# Side-chain changes in a minibinder against an Aeromonas GIY-YIG nuclease family protein

The target is a GIY-YIG nuclease family protein from Aeromonas, or possibly one domain of it, and the binder is an 80-residue helical minibinder.

Target sequence: MSKLQRKPKHTVFKNLEQRLADENQTLIGYDNTENQYDGITTRLIMKCGHCGEIHKMTYRAFVNNVQGCSKCQDTRPAVLYVMKIHDVDQTEAIKVGVTSSLAHRLKDIRNGTKRRVELLWTKEYQNKKAAMKDESMILEAMKEFRIKLSFTTEAVKASAMNVLVNQLKQL

Starting binder sequence: SELQLRSLLNTARYLAEQGMPNLAEQIAEMAEKVGDEFFAKNSDKYPPEKAREFRELLEELKKTGGKEEVFDKMFEVLQQ

The two are predicted to dock like this:
């Protein structure tokens, strides 16, 4: 949507109000000269109820992509996850990642790939930065298999799973 | 959490399907610890009999290398 002066839809504002309440954010305004919603790329100006800072992000980022405060979300809870993504062509891929919303992340992957997804591991962290540190350690330990994870499960399944399990045991 | 416990069971099932029972056993040991915490925190939904049943199933998993029937029973315990 490229119109600068779009009329707000009741669904747009309902979804925004829900997200503001869920994320403890207060809408201050819109970052444009009209101070109005003008499509999903409109930047919202919000005050964060967690850190008190004023921050900006697009409606798409905040509502559709479920992003949090740009100033403090990395210091808030997150989930380190390991998932299996089934490849109908023969190959299973193991993905390690960090997300603030596991439910939304699973939905995105399923919708984007149309593949079966199984969670193999989760760990909740109070601080996203700590989750990302552990993610980096796991990925470094598995770095010789990273490209192979996208093409074959056979070489990865045997040796990569042993390395992965050893790393997960230490968490 | 229940999600963490279910994820560990999925991992053990996957490893058993891949012919890696020693790794599945290691995951089952992790599931014991997570399960103990889960059932302790959720004793209002899961009486002690369910927690004991789950532990017995984890021991059967370790002995048998992860038969499918064992996994089915463990997921049933969590259905409450």
């Amino acid at each position: 949507m490229s119109k600068l002066q779009r009329k707000p839809k009741h669904t747009v504002f309902k979804n925004l109000e829900q997200r503001l309440a869920d994320e403890n954010q207060t809408l201050i305004g819109y970052d444009n000269t009209e101070n109005q919603y003008d499509g999903i790329t409109t930047r919202l100006i919000m005050k964060c109820g967690h850190c008190g800072e004023i921050h900006k992000m697009t409606y798409r980022a905040f509502v559709n992509n479920v992003q949090g405060c740009s100033k403090c979300q990395d210091t808030r809870p997150a989930v380190l996850y390991v998932m299996k993504i089934h490849d109908v062509d023969q190959t299973e891929a193991i993905k390690v990642g960090v997300t603030s919303s596991l439910a939304h992340r699973l939905k995105d992957i399923r919708n984007g790939t149309k593949r079966r997804v199984e969670l193999l591991w989760t760990k909740e962290y109070q601080n996203k930065k700590a989750a990302m540190k552990d993610e980096s350690m796991i990925l470094e330990a598995m770095k010789e298999f990273r490209i192979k994870l996208s093409f074959t499960t056979e070489a990865v399944k045997a040796s990569a799973m042993n390395v992965l399990v050893n790393q997960l045991k230490q968490l | 959490s229940e999600l963490q416990l279910r994820s560990l069971l999925n991992t053990a099932r996957y490893l058993a399907e891949q012919g890696m029972p020693n790794l599945a056993e290691q995951i089952a040991e992790m599931a014991e610890k997570v399960g103990d915490e889960f059932f302790a925190k959720n004793s209002d939904k899961y009486p002690p009999e369910k927690a004991r049943e789950f532990r017995e199933l984890l021991e059967e998993l370790k002995k048998t290398g992860g038969k499918e029937e064992v996994f089915d029973k463990m997921f049933e315990v969590l259905q409450q």

The site combines strand residues of the target (K84, E92, I94 and E118 to T122) with helical ones (L102, A158, M161, N162, V165, L168 and K169). The binder's first helix lies along the strand, where its N10 and T11 hydrogen-bond to the backbone, and its second helix meets the target's N162, V165 and K169. All structures and binding changes described here are computational predictions, not experimental observations. Each variant is built on the current lead, initially the starting design, and compared with it.

## L3V/N10S

The predicted effect of L3V/N10S is negative. In the lead, binder L3 rests against target L119 and T122, and binder N10 hydrogen-bonds to the L119 backbone. Both replacements are shorter and may fall short of these partners, although the variant has no reliable pose in which to check this.

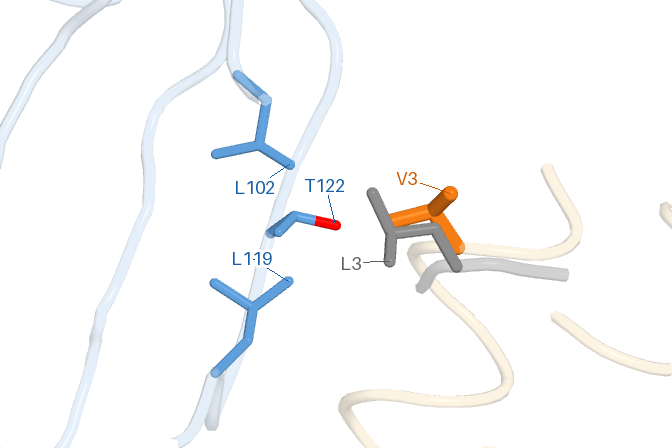
Binder mutation L3V near target L102, L119 and T122, with the old side chain gray, the new one orange and target residues blue, as in all close-ups. The close-ups each come from a single predicted structure, whose polar contacts are dashed; the description keeps to bonds found in a majority of the models.

## L23F/Q26N

L23F/Q26N is predicted to be very harmful, and the binder cannot be placed with confidence. Its L23 normally fits against target N162 and V165, while its Q26 touches and hydrogen-bonds to K169. A rigid phenyl ring may crowd the target helix, or the shorter asparagine may miss the lysine.

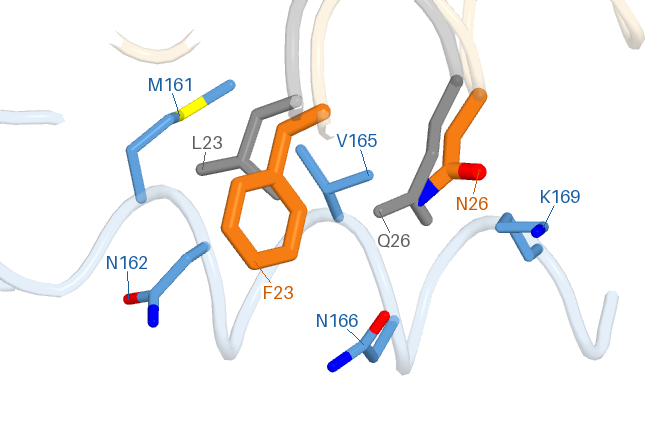
Binder mutations L23F/Q26N beside target N162, V165 and K169.

## Q4E/Y14E

For Q4E/Y14E, the predicted effect is strongly negative. Binder Q4 only grazes target T122, but Y14 lies against K84 and M161 and hydrogen-bonds to E92. No dependable pose emerges. Glutamate at position 14 would remove the aromatic surface and bring a negative charge near target E92, a plausible cause, though Q4E may contribute.

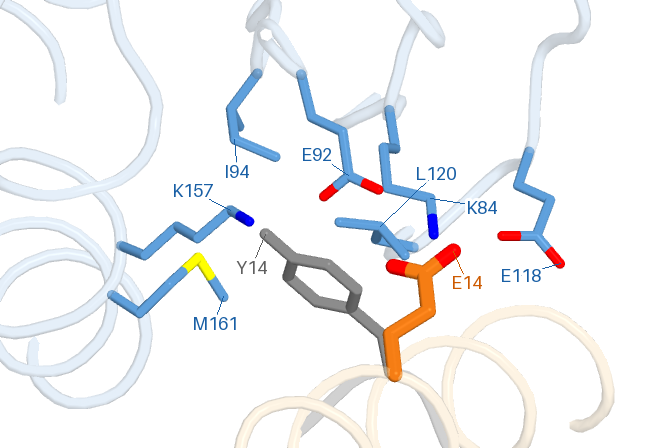
Binder mutation Y14E, laid onto the earlier design's pose, among target K84, E92 and M161.

## S7A

S7A is predicted to be helpful and becomes the current lead. The binder's alanine sits against target L119, L120 and W121, just as the serine did. Since the partners are unchanged, the gain probably reflects chemistry: alanine favors a helix and places no hydroxyl against this largely nonpolar patch.

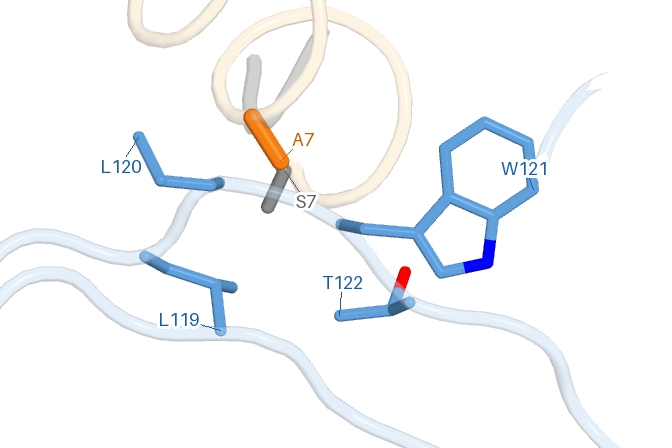
Binder mutation S7A against target L119, L120 and W121.

## I27R

With I27R, the predicted effect is strongly negative, and the binding pose becomes uncertain. Binder I27 makes a hydrophobic contact with target V165. Arginine probably suits this spot poorly because its charge would lie among nonpolar side chains and close to target K169.

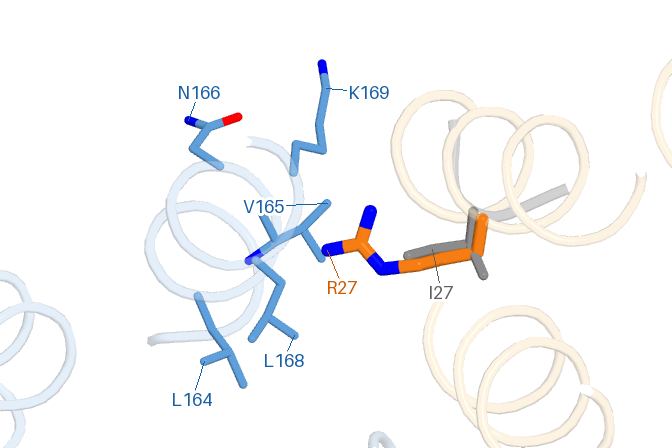
Binder mutation I27R, laid onto the earlier design's pose, near target V165, L168 and K169.

## L3D/Q4N/M20F

The combination L3D/Q4N/M20F is predicted to be very harmful. In the current lead, binder L3 contacts target L119, Q4 brushes T122, and M20 has no stable partner. Exchanging a leucine contact for a charged aspartate is an obvious suspect, but with three mutations and no trustworthy pose the cause remains open.

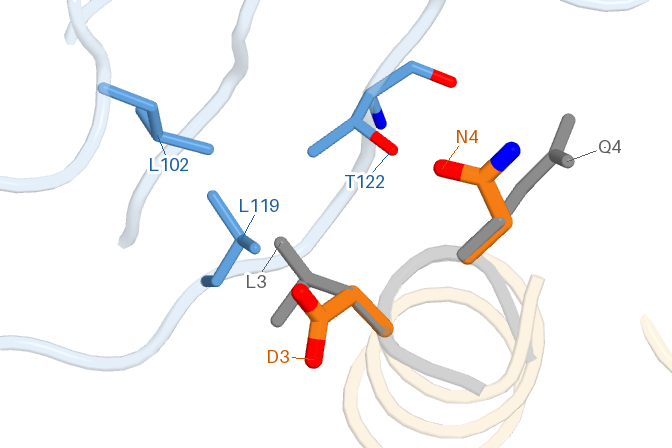
Binder mutations L3D and Q4N, laid onto the earlier design's pose, near target L119 and T122.

## N10M/L15Y

N10M/L15Y has a strongly negative predicted effect and leaves the binder's placement unresolved. In the lead, binder N10 touches target E118 and hydrogen-bonds to the L119 backbone, while L15 nestles against M161 and V165. Methionine cannot reproduce the amide's hydrogen bond, and tyrosine may be too bulky for the leucine's space. Either could account for the loss.

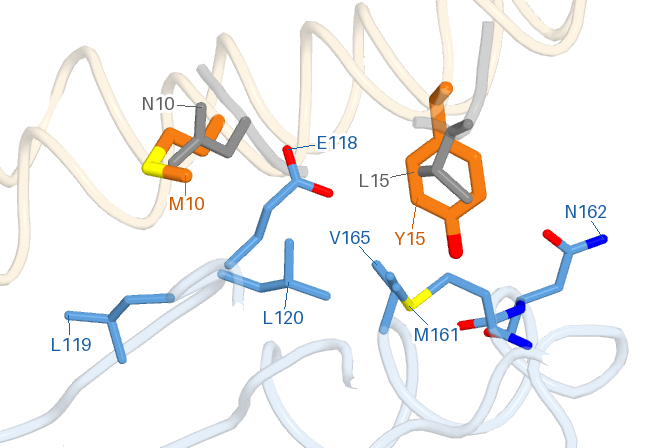
Binder mutations N10M/L15Y with target E118, L119, M161 and V165.

## M20R/K67S

M20R/K67S is predicted to be helpful, and both mutations pass into the current lead. In the binder's loops, R20 now lightly touches target N162 where methionine had no lasting contact, and position 67 has no steady partner before or after. Arginine may suit an exposed loop better, but these contacts do little to explain the gain or apportion it.

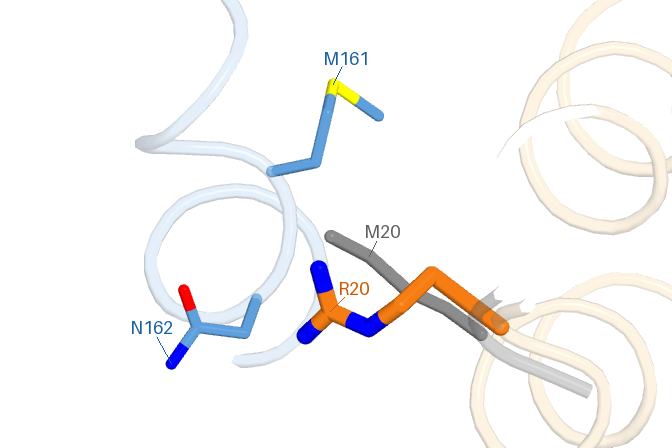
Binder mutation M20R near target M161 and N162.

## Q4Y

The predicted effect of Q4Y is strongly negative. The binder's tyrosine packs against target W121 and T122, whereas glutamine only skimmed T122. Elsewhere, however, binder N10 loses its contact with target E118, Y14 its hydrogen bond to E92, and Q26 its packing against K169. The ring appears to win local contact by shifting the binder away from a better overall fit.

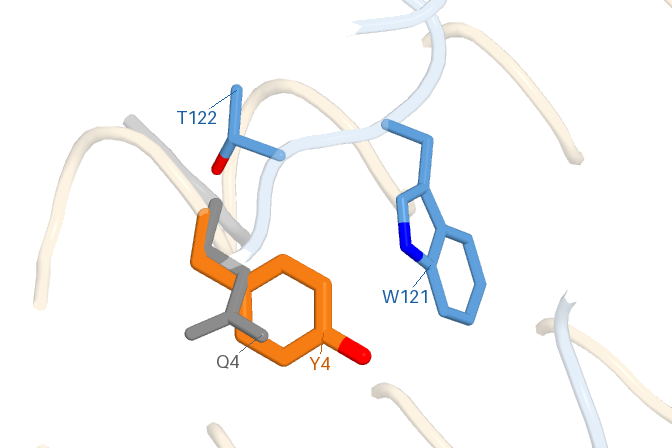
Binder mutation Q4Y beside target W121 and T122.

## A7H/T11V

A7H/T11V is predicted to be very harmful, with no convincing pose. Binder A7 lies close against target L119 to W121, where histidine may not fit. Valine keeps the shape of binder T11, which rests on target L120, but lacks the hydroxyl that bonds to that residue's backbone. The two effects cannot be separated here.

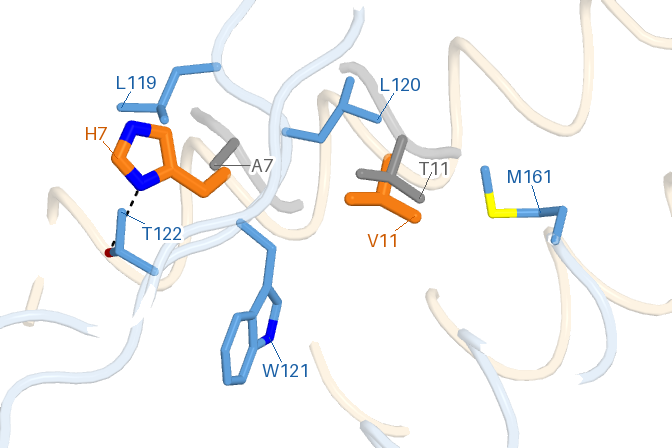
Binder mutations A7H/T11V along target L119, L120 and W121.

## L3G/R20P/I27E

For L3G/R20P/I27E, the predicted effect is strongly negative and the pose is in doubt. Glycine removes the binder side chain that meets target L119, and proline constrains the loop beside target N162. Glutamate puts a charge opposite target V165, as I27R did, which suggests that neither sign of charge is welcome there, although it is not tested alone.

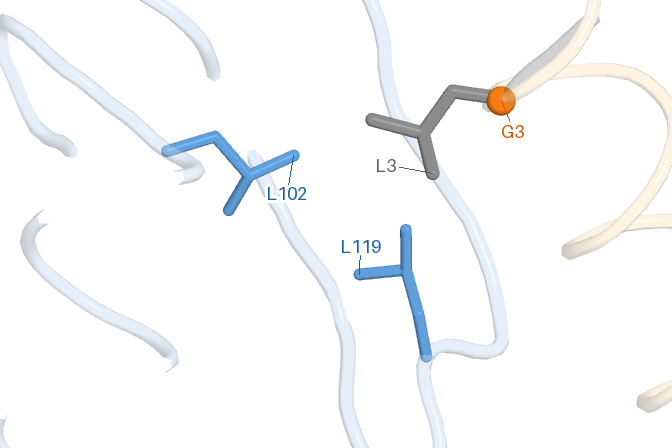
Binder mutation L3G, laid onto the earlier design's pose, near target L102 and L119.

## L3F/A7L/L15V

L3F/A7L/L15V is predicted to be very harmful. All three binder positions stay hydrophobic, yet no reliable complex forms in the model. Residues 3 and 7 grow against the target strand around L119, while residue 15 shrinks opposite M161. Side-chain size and shape therefore seem to matter, and A7L, like A7H, may overfill a tight space.

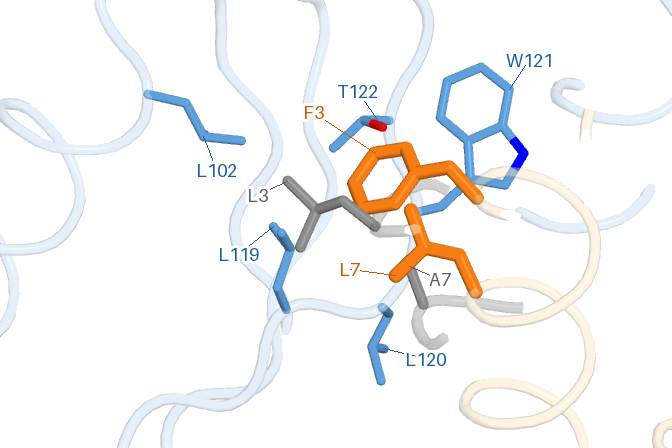
Binder mutations L3F and A7L beside target L119, L120 and W121.

## T11M/I27W

T11M/I27W is predicted to be harmless but no improvement, so the lead stands. Binder M11 still touches target L120 without threonine's backbone hydrogen bond, and W27 trades V165 for W121 and L168. Meanwhile, binder L3, N10 and L23 lose their packing against target L119, E118 and N162, respectively.

The new contacts may offset these losses. Position 27 can evidently hold a large nonpolar ring, and the T11 hydrogen bond is dispensable in this setting.

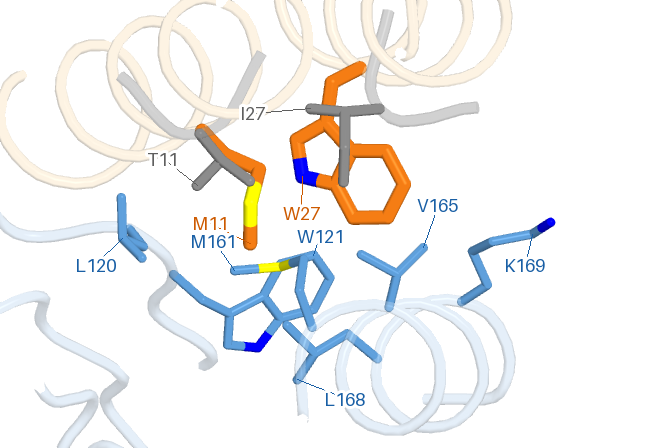
Binder mutations T11M/I27W with target L120, W121, V165 and L168.

## S43P

The predicted effect of S43P is neutral, and it is not carried forward. Neither serine nor proline at this binder position engages the target. A hydrogen bond appears between binder Q4 and the backbone of target T122, but brings no evident benefit.

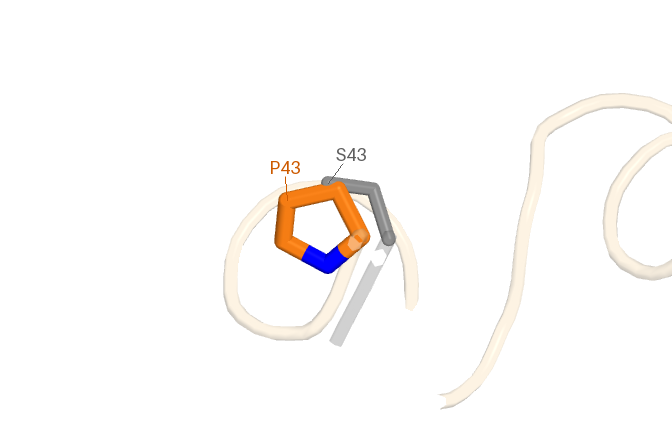
Binder mutation S43P, with no target residue close enough to be drawn.

## A24L/Q26V/Q79K

A24L/Q26V/Q79K has a positive predicted effect and becomes the current lead. Binder V26 gives up glutamine's hydrogen bond to target K169 but packs against both that lysine and V165. Binder Y14 also gains packing against target E92.

Extending the hydrophobic patch around V165 is a reasonable explanation, and losing the K169 hydrogen bond is unlikely to be the whole reason for the L23F/Q26N result. Binder positions 24 and 79 make no steady target contact before or after, but could contribute through the fold.

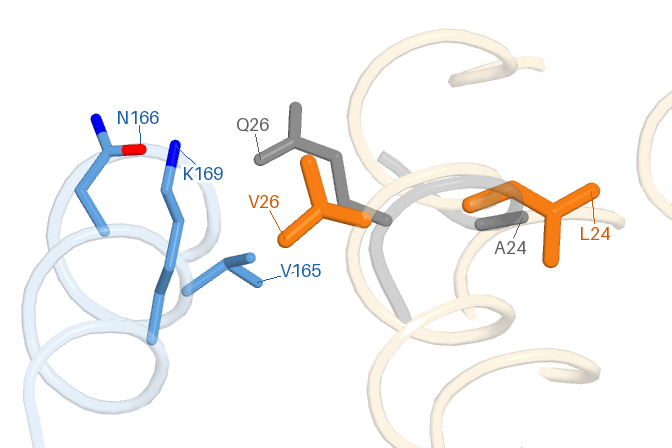
Binder mutations A24L/Q26V near target V165, N166 and K169.

## Q18M/M30G

Q18M/M30G is predicted to be harmful and is not adopted. Binder M18 settles against target M161, which glutamine hardly reached, and binder L15 gains contact with V165. Glycine at position 30, however, loses methionine's packing against target W121 and K169. That loss, with glycine's tendency to weaken a helix, probably outweighs the gains.

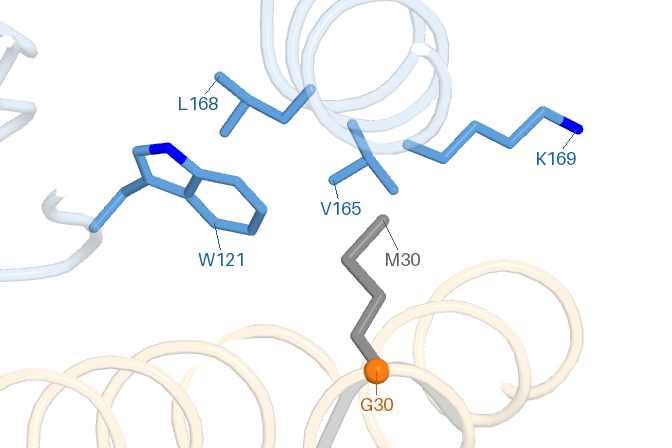
Binder mutation M30G opposite target W121, L168 and K169.

## The final design and what the target favors

The best design carries S7A/M20R/A24L/Q26V/K67S/Q79K. It has a confidently modelled interface and is predicted to bind far better than the starting design.

Final binder sequence: SELQLRALLNTARYLAEQGRPNLLEVIAEMAEKVGDEFFAKNSDKYPPEKAREFRELLEELKKTGGSEEVFDKMFEVLKQ

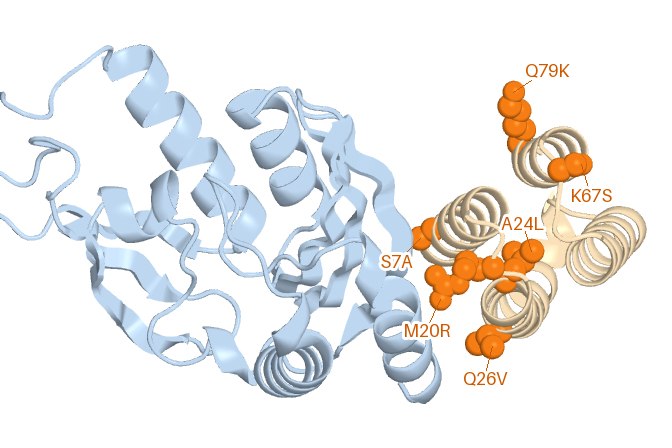
The final complex, with the target pale blue, the binder pale orange and side chains that differ from the start as orange spheres.

Along the target strand from E118 to W121, the predictions favor a close-lying helix with a small, nonpolar alanine at binder position 7, the one improvement shown in isolation. The binder retains leucines at 3 and 8 against target L119 and W121, and N10 and T11 as backbone hydrogen-bond partners, although T11 can be replaced alongside I27W. Binder Y14 supplies a ring against target K84 and M161 and a hydrogen bond to E92.

Against the target helix, the predictions favor aliphatic side chains: binder L15 on M161, L23 on N162 and V165, V26 and I27 on V165, and M30 bridging W121 and K169. They argue most directly against tyrosine at binder position 4 and arginine at 27. On the weaker evidence of combined mutations, they also disfavor bulk at 7, acidic residues at 3, 14 or 27, changes of size at 3, 15 or 23, loss of the amide at 10, and glycine at 30.